The target is a GGDEF domain-containing protein from Lactobacillus.

Target sequence: MEKSEFLSENDLLTGIRNRNYYQHEINNLLQAAQESVTYVFCDVNGLHETNNKFGHEAGDRMLIALASELAKSFGQDMSFRFGGDEFLAIALDERLDKVQAKSDQILSNLKKQCYHVSIGIKQAKADHLNVSDLLYQADKAMRKSKEEFYKKAESDRQAR

Starting binder: QREAEIEAVVERYRDVLREYYEEARPYLSGEPPYPLGLRRDDVIIYFELDEDGSITPLDFTDLN

This is the structural model for those sequences.
């Protein structure tokens, strides 16, 4: 691999793929799907607050922990960091309940480290695939879960 | 034991990590030390780089 290509394809902090790689390679990656494509969209809850309270090293550890779990479960080549705290993993030709089980295990492992992550999952059939819509729907599911997390946090604080 | 495993993995890849640092240097921002993750073989190696090129082991992830 040429040196400049590696850096253009991978996130420096987490060692998984970056947004640039996703944008350029996603159609090629999805061509391998024969039955289904599942998007697992993730967001690290409270990254900004963690950085402010405990410094950027603490936030970086949260990001690394999530990226490590995604790469282990879905593979480094199918795990992506889109931006500061947003991640995507892709599963090809896996049953939805298996992807859900992987995601539940990831949440459990991170919770043991006191990290909270919001996850949205959406599956589409390979022969009816609209990549932009699949990403949008997984993102929307993740945001709904994130909204519920923060509503509970707000309710707990106000009940004091 | 885990700390010893991390140190062994980082030492195994030390020359690769130094080469990666030289490639990544133009893209690094902020102040040292710089936390980095590099995929090599079936692992992702997490380490910090200081201005003097010293490497501090952080962690690794086995992808197998």
């Amino acid at each position: 691999m040429e040196k400049s290509e590696f850096l253009s394809e991978n996130d420096l902090l987490t060692g998984i793929r970056n947004r640039n790689y996703y944008q350029h390679e996603i159609n090629n990656l999805l061509q391998a799907a024969q039955e289904s494509v599942t998007y697992v969209f993730c967001d690290v809850n409270g990254l900004h607050e963690t950085n402010n309270k405990f410094g950027h090293e603490a936030g970086d550890r949260m990001l690394i922990a999530l990226a490590s779990e995604l790469a282990k479960s879905f593979g480094q080549d199918m795990s992506f960091r889109f931006g500061g705290d947003e991640f995507l993993a892709i599963a090809l030709d896996e049953r939805l309940d298996k992807v859900q089980a992987k995601s539940d295990q990831i949440l459990s492992n991170l919770k043991k480290q006191c990290y909270h992550v919001s996850i949205g999952i959406k599956q589409a059939k390979a022969d009816h695939l609209n990549v932009s819509d699949l990403l949008y729907q997984a993102d929307k599911a993740m945001r709904k879960s994130k909204e519920e997390f923060y509503k509970k946090a707000e309710s707990d604080r106000q009940a004091r | 034991q885990r700390e010893a495993e991390i140190e062994a993995v980082v030492e195994r890849y030390r020359d690769v990590l130094r080469e990666y640092y030289e490639e990544a240097r133009p893209y690094l921002s902020g102040e040292p030390p710089y936390p980095l993750g590099l995929r090599r073989d079936d692992v992702i190696i997490y380490f910090e780089l200081d201005e003097d090129g010293s490497i501090t082991p952080l962690d690794f992830t086995d992808l197998n």

Every structure and every effect on binding described here is computed, and none is measured.

In P35K/Y46H, the binder changes a loop proline that rests against target L13 and D60, and a second-strand tyrosine that touches target T14 and I64 and hydrogen-bonds to the T14 backbone. Does this mutant improve predicted binding? No, it is a large regression, and the starting design remains the parent. The mutant cannot be placed reliably on the target. Lysine lacks proline's rigidity and histidine lacks tyrosine's reach, so either edit could be responsible.

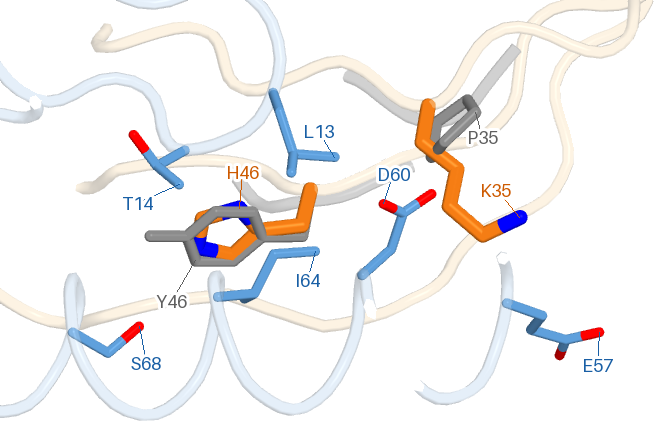
The Y46H and P35K sites near target L13, T14, D60 and I64, with old side chains in gray, new ones in orange and target residues in blue. These views use one predicted model apiece and draw its polar contacts as dashes; a bond that most other predictions lack is treated as absent in the text.

R39, on the binder's first strand, lies against target Q76, hydrogen-bonds to it and forms a salt bridge with target D77. Can R39H be regarded as beneficial? Yes, the predicted benefit is large, and this mutant becomes the parent. Histidine keeps both interactions with Q76 and adds contact with target F6. The D77 salt bridge goes, as does the one between binder E19 and target K3. A compact ring probably suits the space by F6 and Q76 better than a long, flexible chain, and exposed salt bridges often contribute little.

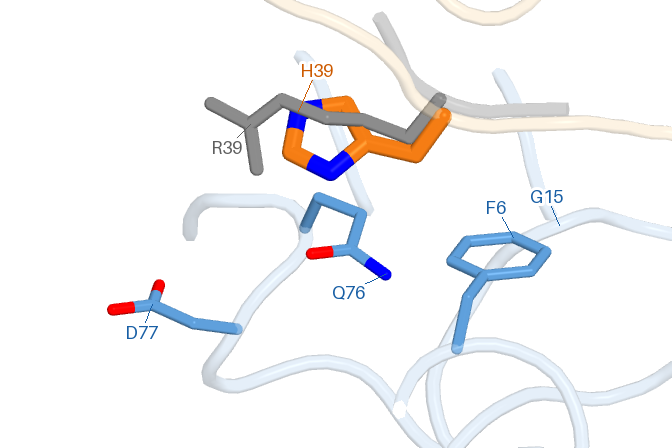
R39H with target F6, Q76 and D77.

Y20F/G37L alters a tyrosine in the binder's first helix that touches target F6, L7 and L12, and a first-strand glycine whose backbone hydrogen-bonds to that of target L12 and L13. Is predicted binding impaired? Yes, severely, and no trustworthy complex emerges. Phenylalanine removes only a hydroxyl, whereas leucine adds bulk where two backbones meet. Crowding at position 37 is therefore the more natural suspect, though the pair does not isolate it.

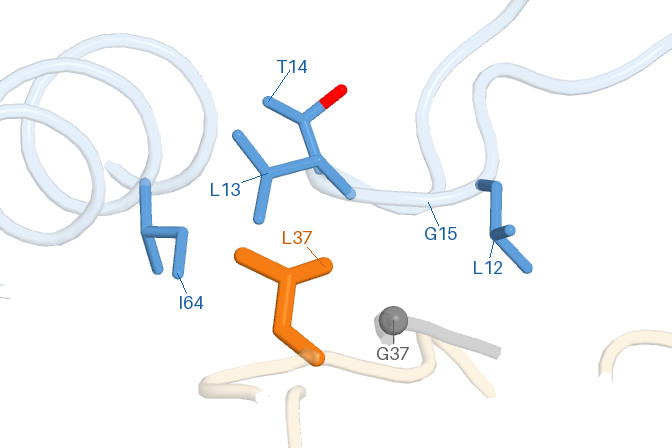
G37L beside target L12, L13, T14 and G15.

Y20S/H39Y changes the same binder tyrosine, along with the histidine that touches target F6 and Q76. Would you keep this mutant or drop it? Keep it: predicted binding improves, and it becomes the parent. S20 touches only F6, while Y39 rests against Q76 without the hydrogen bond. Elsewhere, binder E23 gains a hydrogen bond to the backbone of target S4 and contact with L7, and binder A24 meets target L12. A smaller residue at 20 may let the helix settle more snugly, but the credit cannot be divided between the edits.

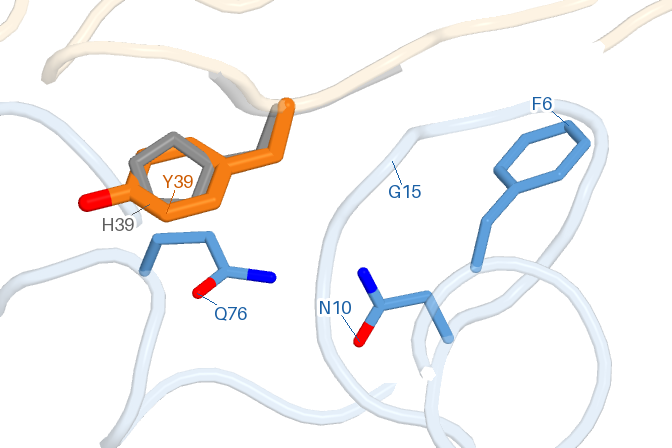
H39Y with target F6, N10, G15 and Q76.

Binder A24 now sits against target F6 and L12, while T61, on the binder's third strand, hydrogen-bonds to target S68 and touches S68 and K72. Does A24G/T61I bring an improvement? No, the prediction is much worse, with no dependable binding arrangement. Glycine removes a methyl group and tends to loosen helices, and isoleucine cannot make threonine's side-chain hydrogen bond. Either loss might matter.

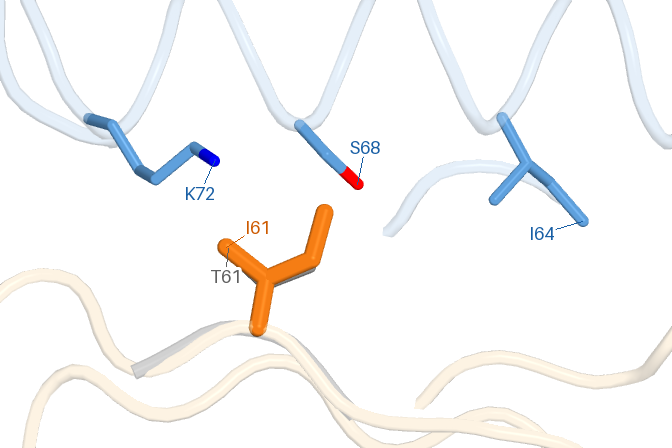
T61I laid onto the parent's pose, near target I64, S68 and K72.

A24M by itself lengthens that small helical side chain facing target F6 and L12. Is it beneficial for engaging the target? No, it is predicted to be highly detrimental. The binder adopts a different pose, with M24 against target I16, S68 and A71. The original site probably has room for little more than a methyl group, so extra hydrophobic bulk displaces the binder.

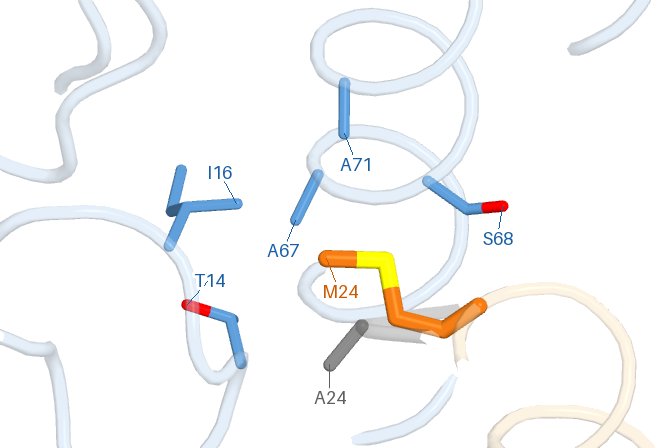
A24M with the parent laid onto the new pose, near target I16, S68 and A71.

In the parent, binder Y46 touches target T14 and I64 and hydrogen-bonds to both the T14 backbone and S68. Does Y46L impair binding? Yes, the predicted loss is large, and the binder's placement becomes uncertain. Leucine is hydrophobic, but it has neither the flat ring nor the hydroxyl. This single edit suggests that the site needs tyrosine's shape, its hydrogen bonding or both.

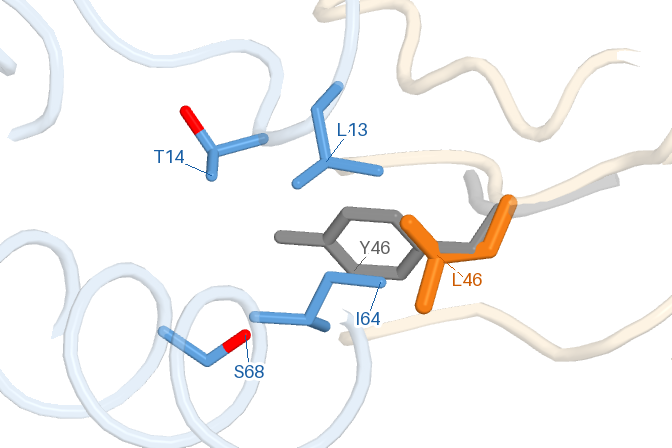
Y46L with target L13, T14, I64 and S68.

L28G/L63V shortens two binder loop leucines: L28 only grazes target L12, while L63 lies against A71 and K72 on a target helix. Should this mutant be kept or dropped? Drop it, since predicted binding suffers greatly and no convincing pose is found. Valine may fall short of the target helix, and glycine may make the binder's loop too flexible. The pair leaves the cause open.

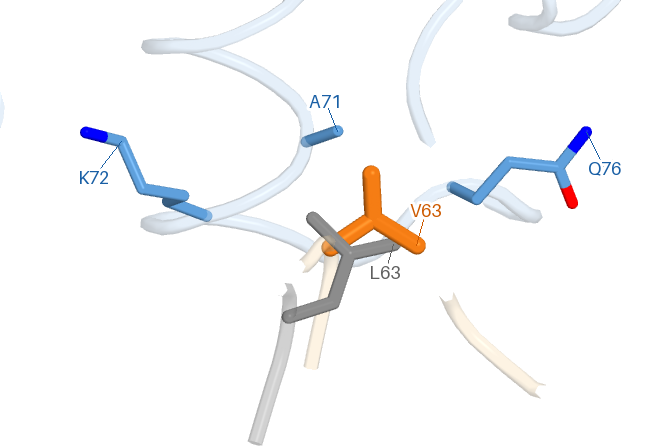
L63V laid onto the parent's pose, near target A71, K72 and Q76.

L63I keeps the size of the binder residue touching target A71 and K72 but moves its branch point. Is that an improvement? No, it is a large predicted regression. I63 retains A71 but loses K72, and binder A24 also loses contact with target L12. Branching next to the backbone may fit poorly here and shift the binder, although these modest contact changes do not fully explain so large a drop.

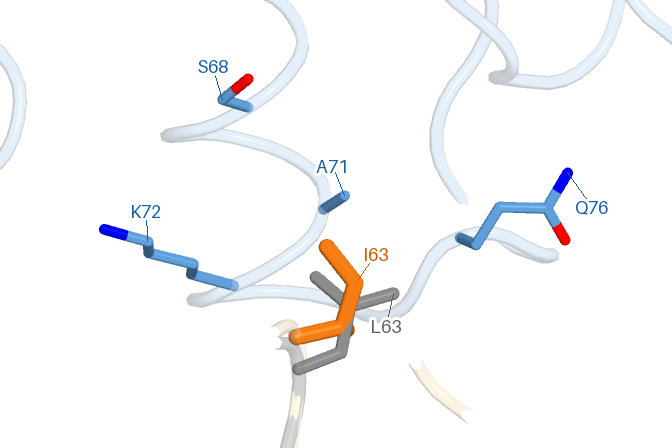
L63I with target S68, A71, K72 and Q76.

P35Q/Y46D replaces the binder proline resting on target L13 and the tyrosine that reaches target T14, I64 and S68. Can this pair be counted as beneficial? No, it is computed to be very detrimental, leaving no credible docking arrangement. Aspartate is short and puts a charge beside hydrophobic I64, while glutamine releases proline's constraint on the loop. Losing the tyrosine could be sufficient, given Y46L, so little can be concluded about position 35.

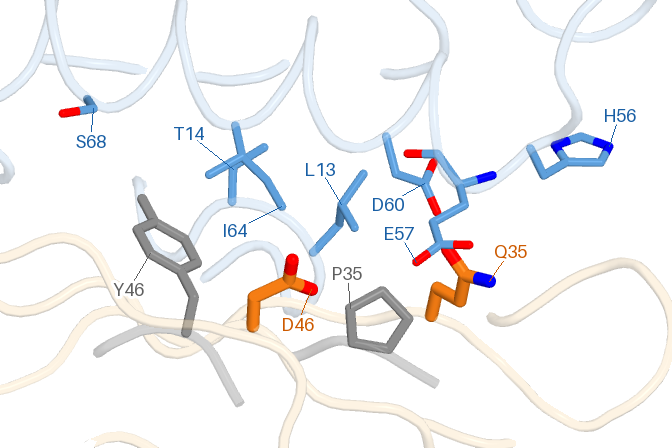
Y46D and P35Q with target L13, T14, D60, I64 and S68.

Binder Y27, in the first helix, contacts target K3 and L7, and its neighbor L28 brushes target L12. Is binding impaired by Y27D/L28A? Yes, the prediction falls sharply and offers no reliable pose. Aspartate could in principle pair with K3, but it cannot cover L7 as an aromatic ring does. Shortening L28 might also weaken the binder's own packing, and the two effects cannot be separated.

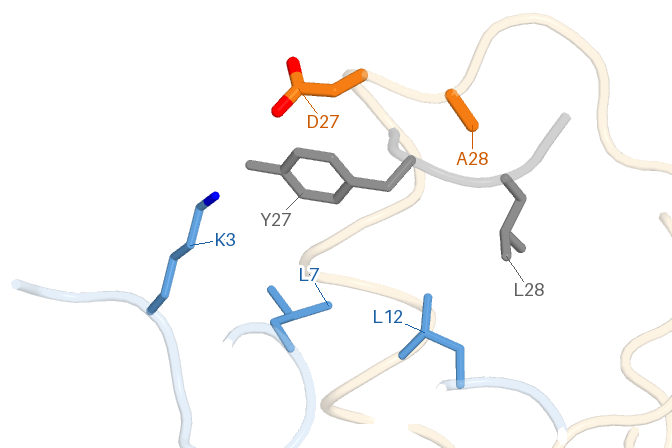
Y27D and L28A laid onto the parent's pose, near target K3, L7 and L12.

E23N/T61N puts asparagine at two polar binder positions. E23 hydrogen-bonds to target S4, including its backbone, and touches L7, while T61 hydrogen-bonds to target S68 and touches K72. Would you keep the mutant? Drop it: predicted binding is far poorer, and its position on the target is unresolved. Asparagine can form hydrogen bonds, but it is shorter than glutamate and shaped differently from threonine. Polarity alone seems insufficient at one or both sites.

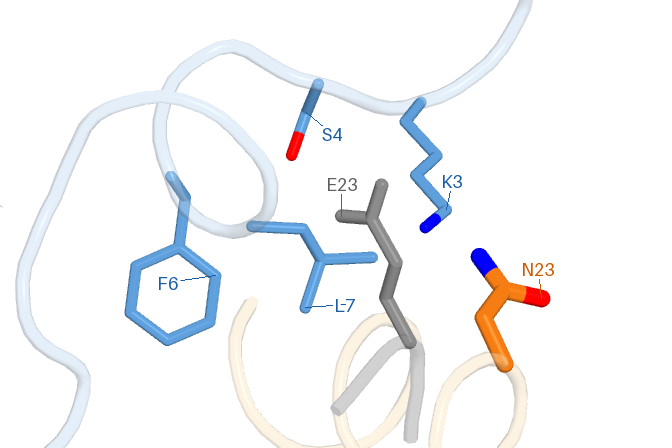
E23N laid onto the parent's pose, near target K3, S4, F6 and L7.

E23L alone makes the binder's partner for target S4 and L7 hydrophobic. Does this improve predicted binding? No, it is a major step backward. L23 touches target K3, with neither the S4 hydrogen bonds nor the L7 contact. Glutamate's carboxylate probably anchors the binder near the start of the target's helix, a job that leucine cannot do.

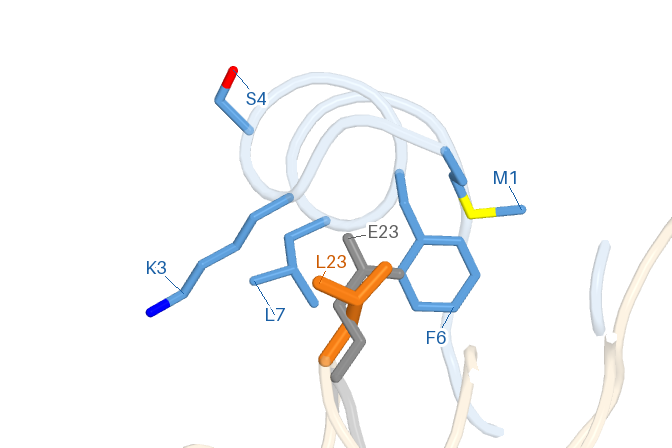
E23L with target K3, S4, F6 and L7.

P33E/Y46E changes a binder loop proline in marginal contact with target E57, and the tyrosine set against target T14, I64 and S68. Is engagement helped? No, the computed effect is strongly detrimental, and no well-defined complex results. Glutamate at 33 could be repelled by E57. At 46 it offers neither a ring nor a hydroxyl to donate a hydrogen bond to the T14 backbone, which may be enough to explain the loss.

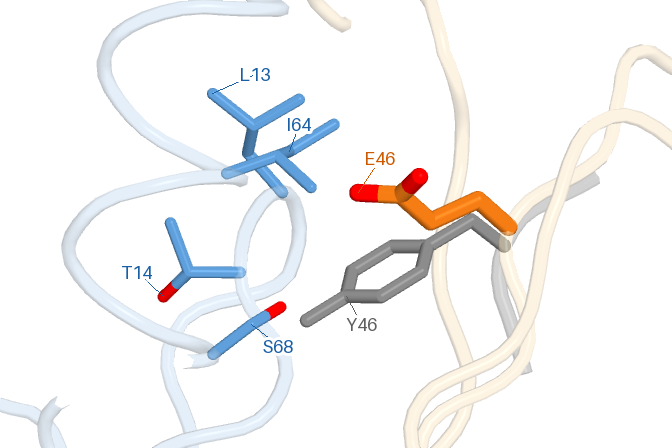
Y46E laid onto the parent's pose, near target L13, T14, I64 and S68.

Y39L/Y46V makes two of the binder's strand tyrosines aliphatic, one lying against target Q76 and the other reaching target T14, I64 and S68. Is binding impaired? Yes, heavily in the prediction, and the mutant cannot be positioned with confidence. Valine, like leucine, lacks the ring and hydroxyl that position 46 appears to need. That prevents a separate verdict on leucine at 39.

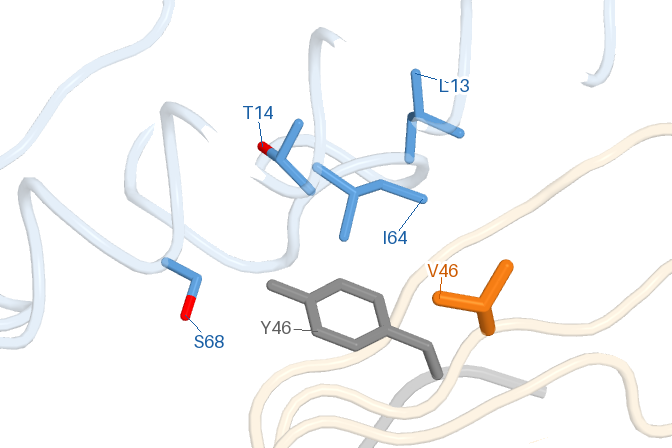
Y46V with target L13, T14, I64 and S68.

E23R/G37A reverses the charge of the binder residue bonded to target S4 and adds a methyl where the binder's backbone pairs with target L12 and L13. Keep it or drop it? Drop it, because predicted binding suffers badly. R23 touches target K3, a like charge, and loses S4 and L7. A37 keeps the backbone bond to L12 and touches target T14, but loses the bond to L13. Binder A24 and L36 also lose L12, and Y46 loses its hydrogen bond to S68. The methyl may pry the backbones apart, but the damage from E23L suggests that losing the glutamate could also account for the drop.

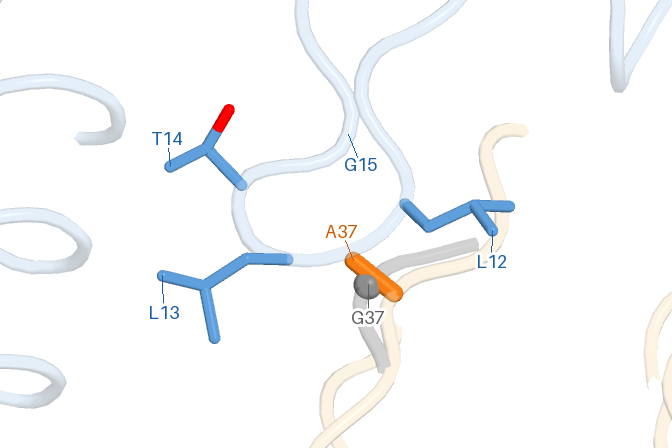
G37A beside target L12, L13, T14 and G15.

The best design is the mutant carrying Y20S and R39Y relative to the start, reached through R39H. Its predicted binding is far better than the starting design's, and its modelled interface is confident.

Final binder: QREAEIEAVVERYRDVLRESYEEARPYLSGEPPYPLGLYRDDVIIYFELDEDGSITPLDFTDLN

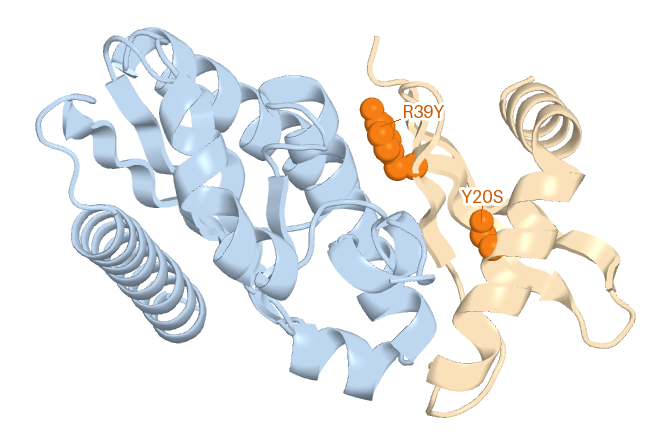
The whole final complex, with the target in pale blue, the binder in pale orange and the changed side chains, S20 and Y39, as orange spheres.

What, then, does this target want? The predictions favor a binder that pairs its backbone with target L12 and L13 through G37 and covers the hydrophobic F6, L7 and L12 patch with A24, Y27, L36 and L38. Single edits support glutamate at binder position 23 for hydrogen bonds to target S4, a small alanine at 24, tyrosine at 46 to span target T14, I64 and S68, and leucine at 63 against target A71 and K72. They also favor a ring over arginine at 39, beside target Q76, with tyrosine there working well alongside serine at 20.

The case for keeping binder Y27, L28, P33, P35, G37 and T61 is less direct, since each was changed only in a pair. The predictions argue against bulk at 24, a hydrophobic replacement at 23, branching next to the backbone at 63 and loss of the tyrosine at 46, and more tentatively against any side chain at 37.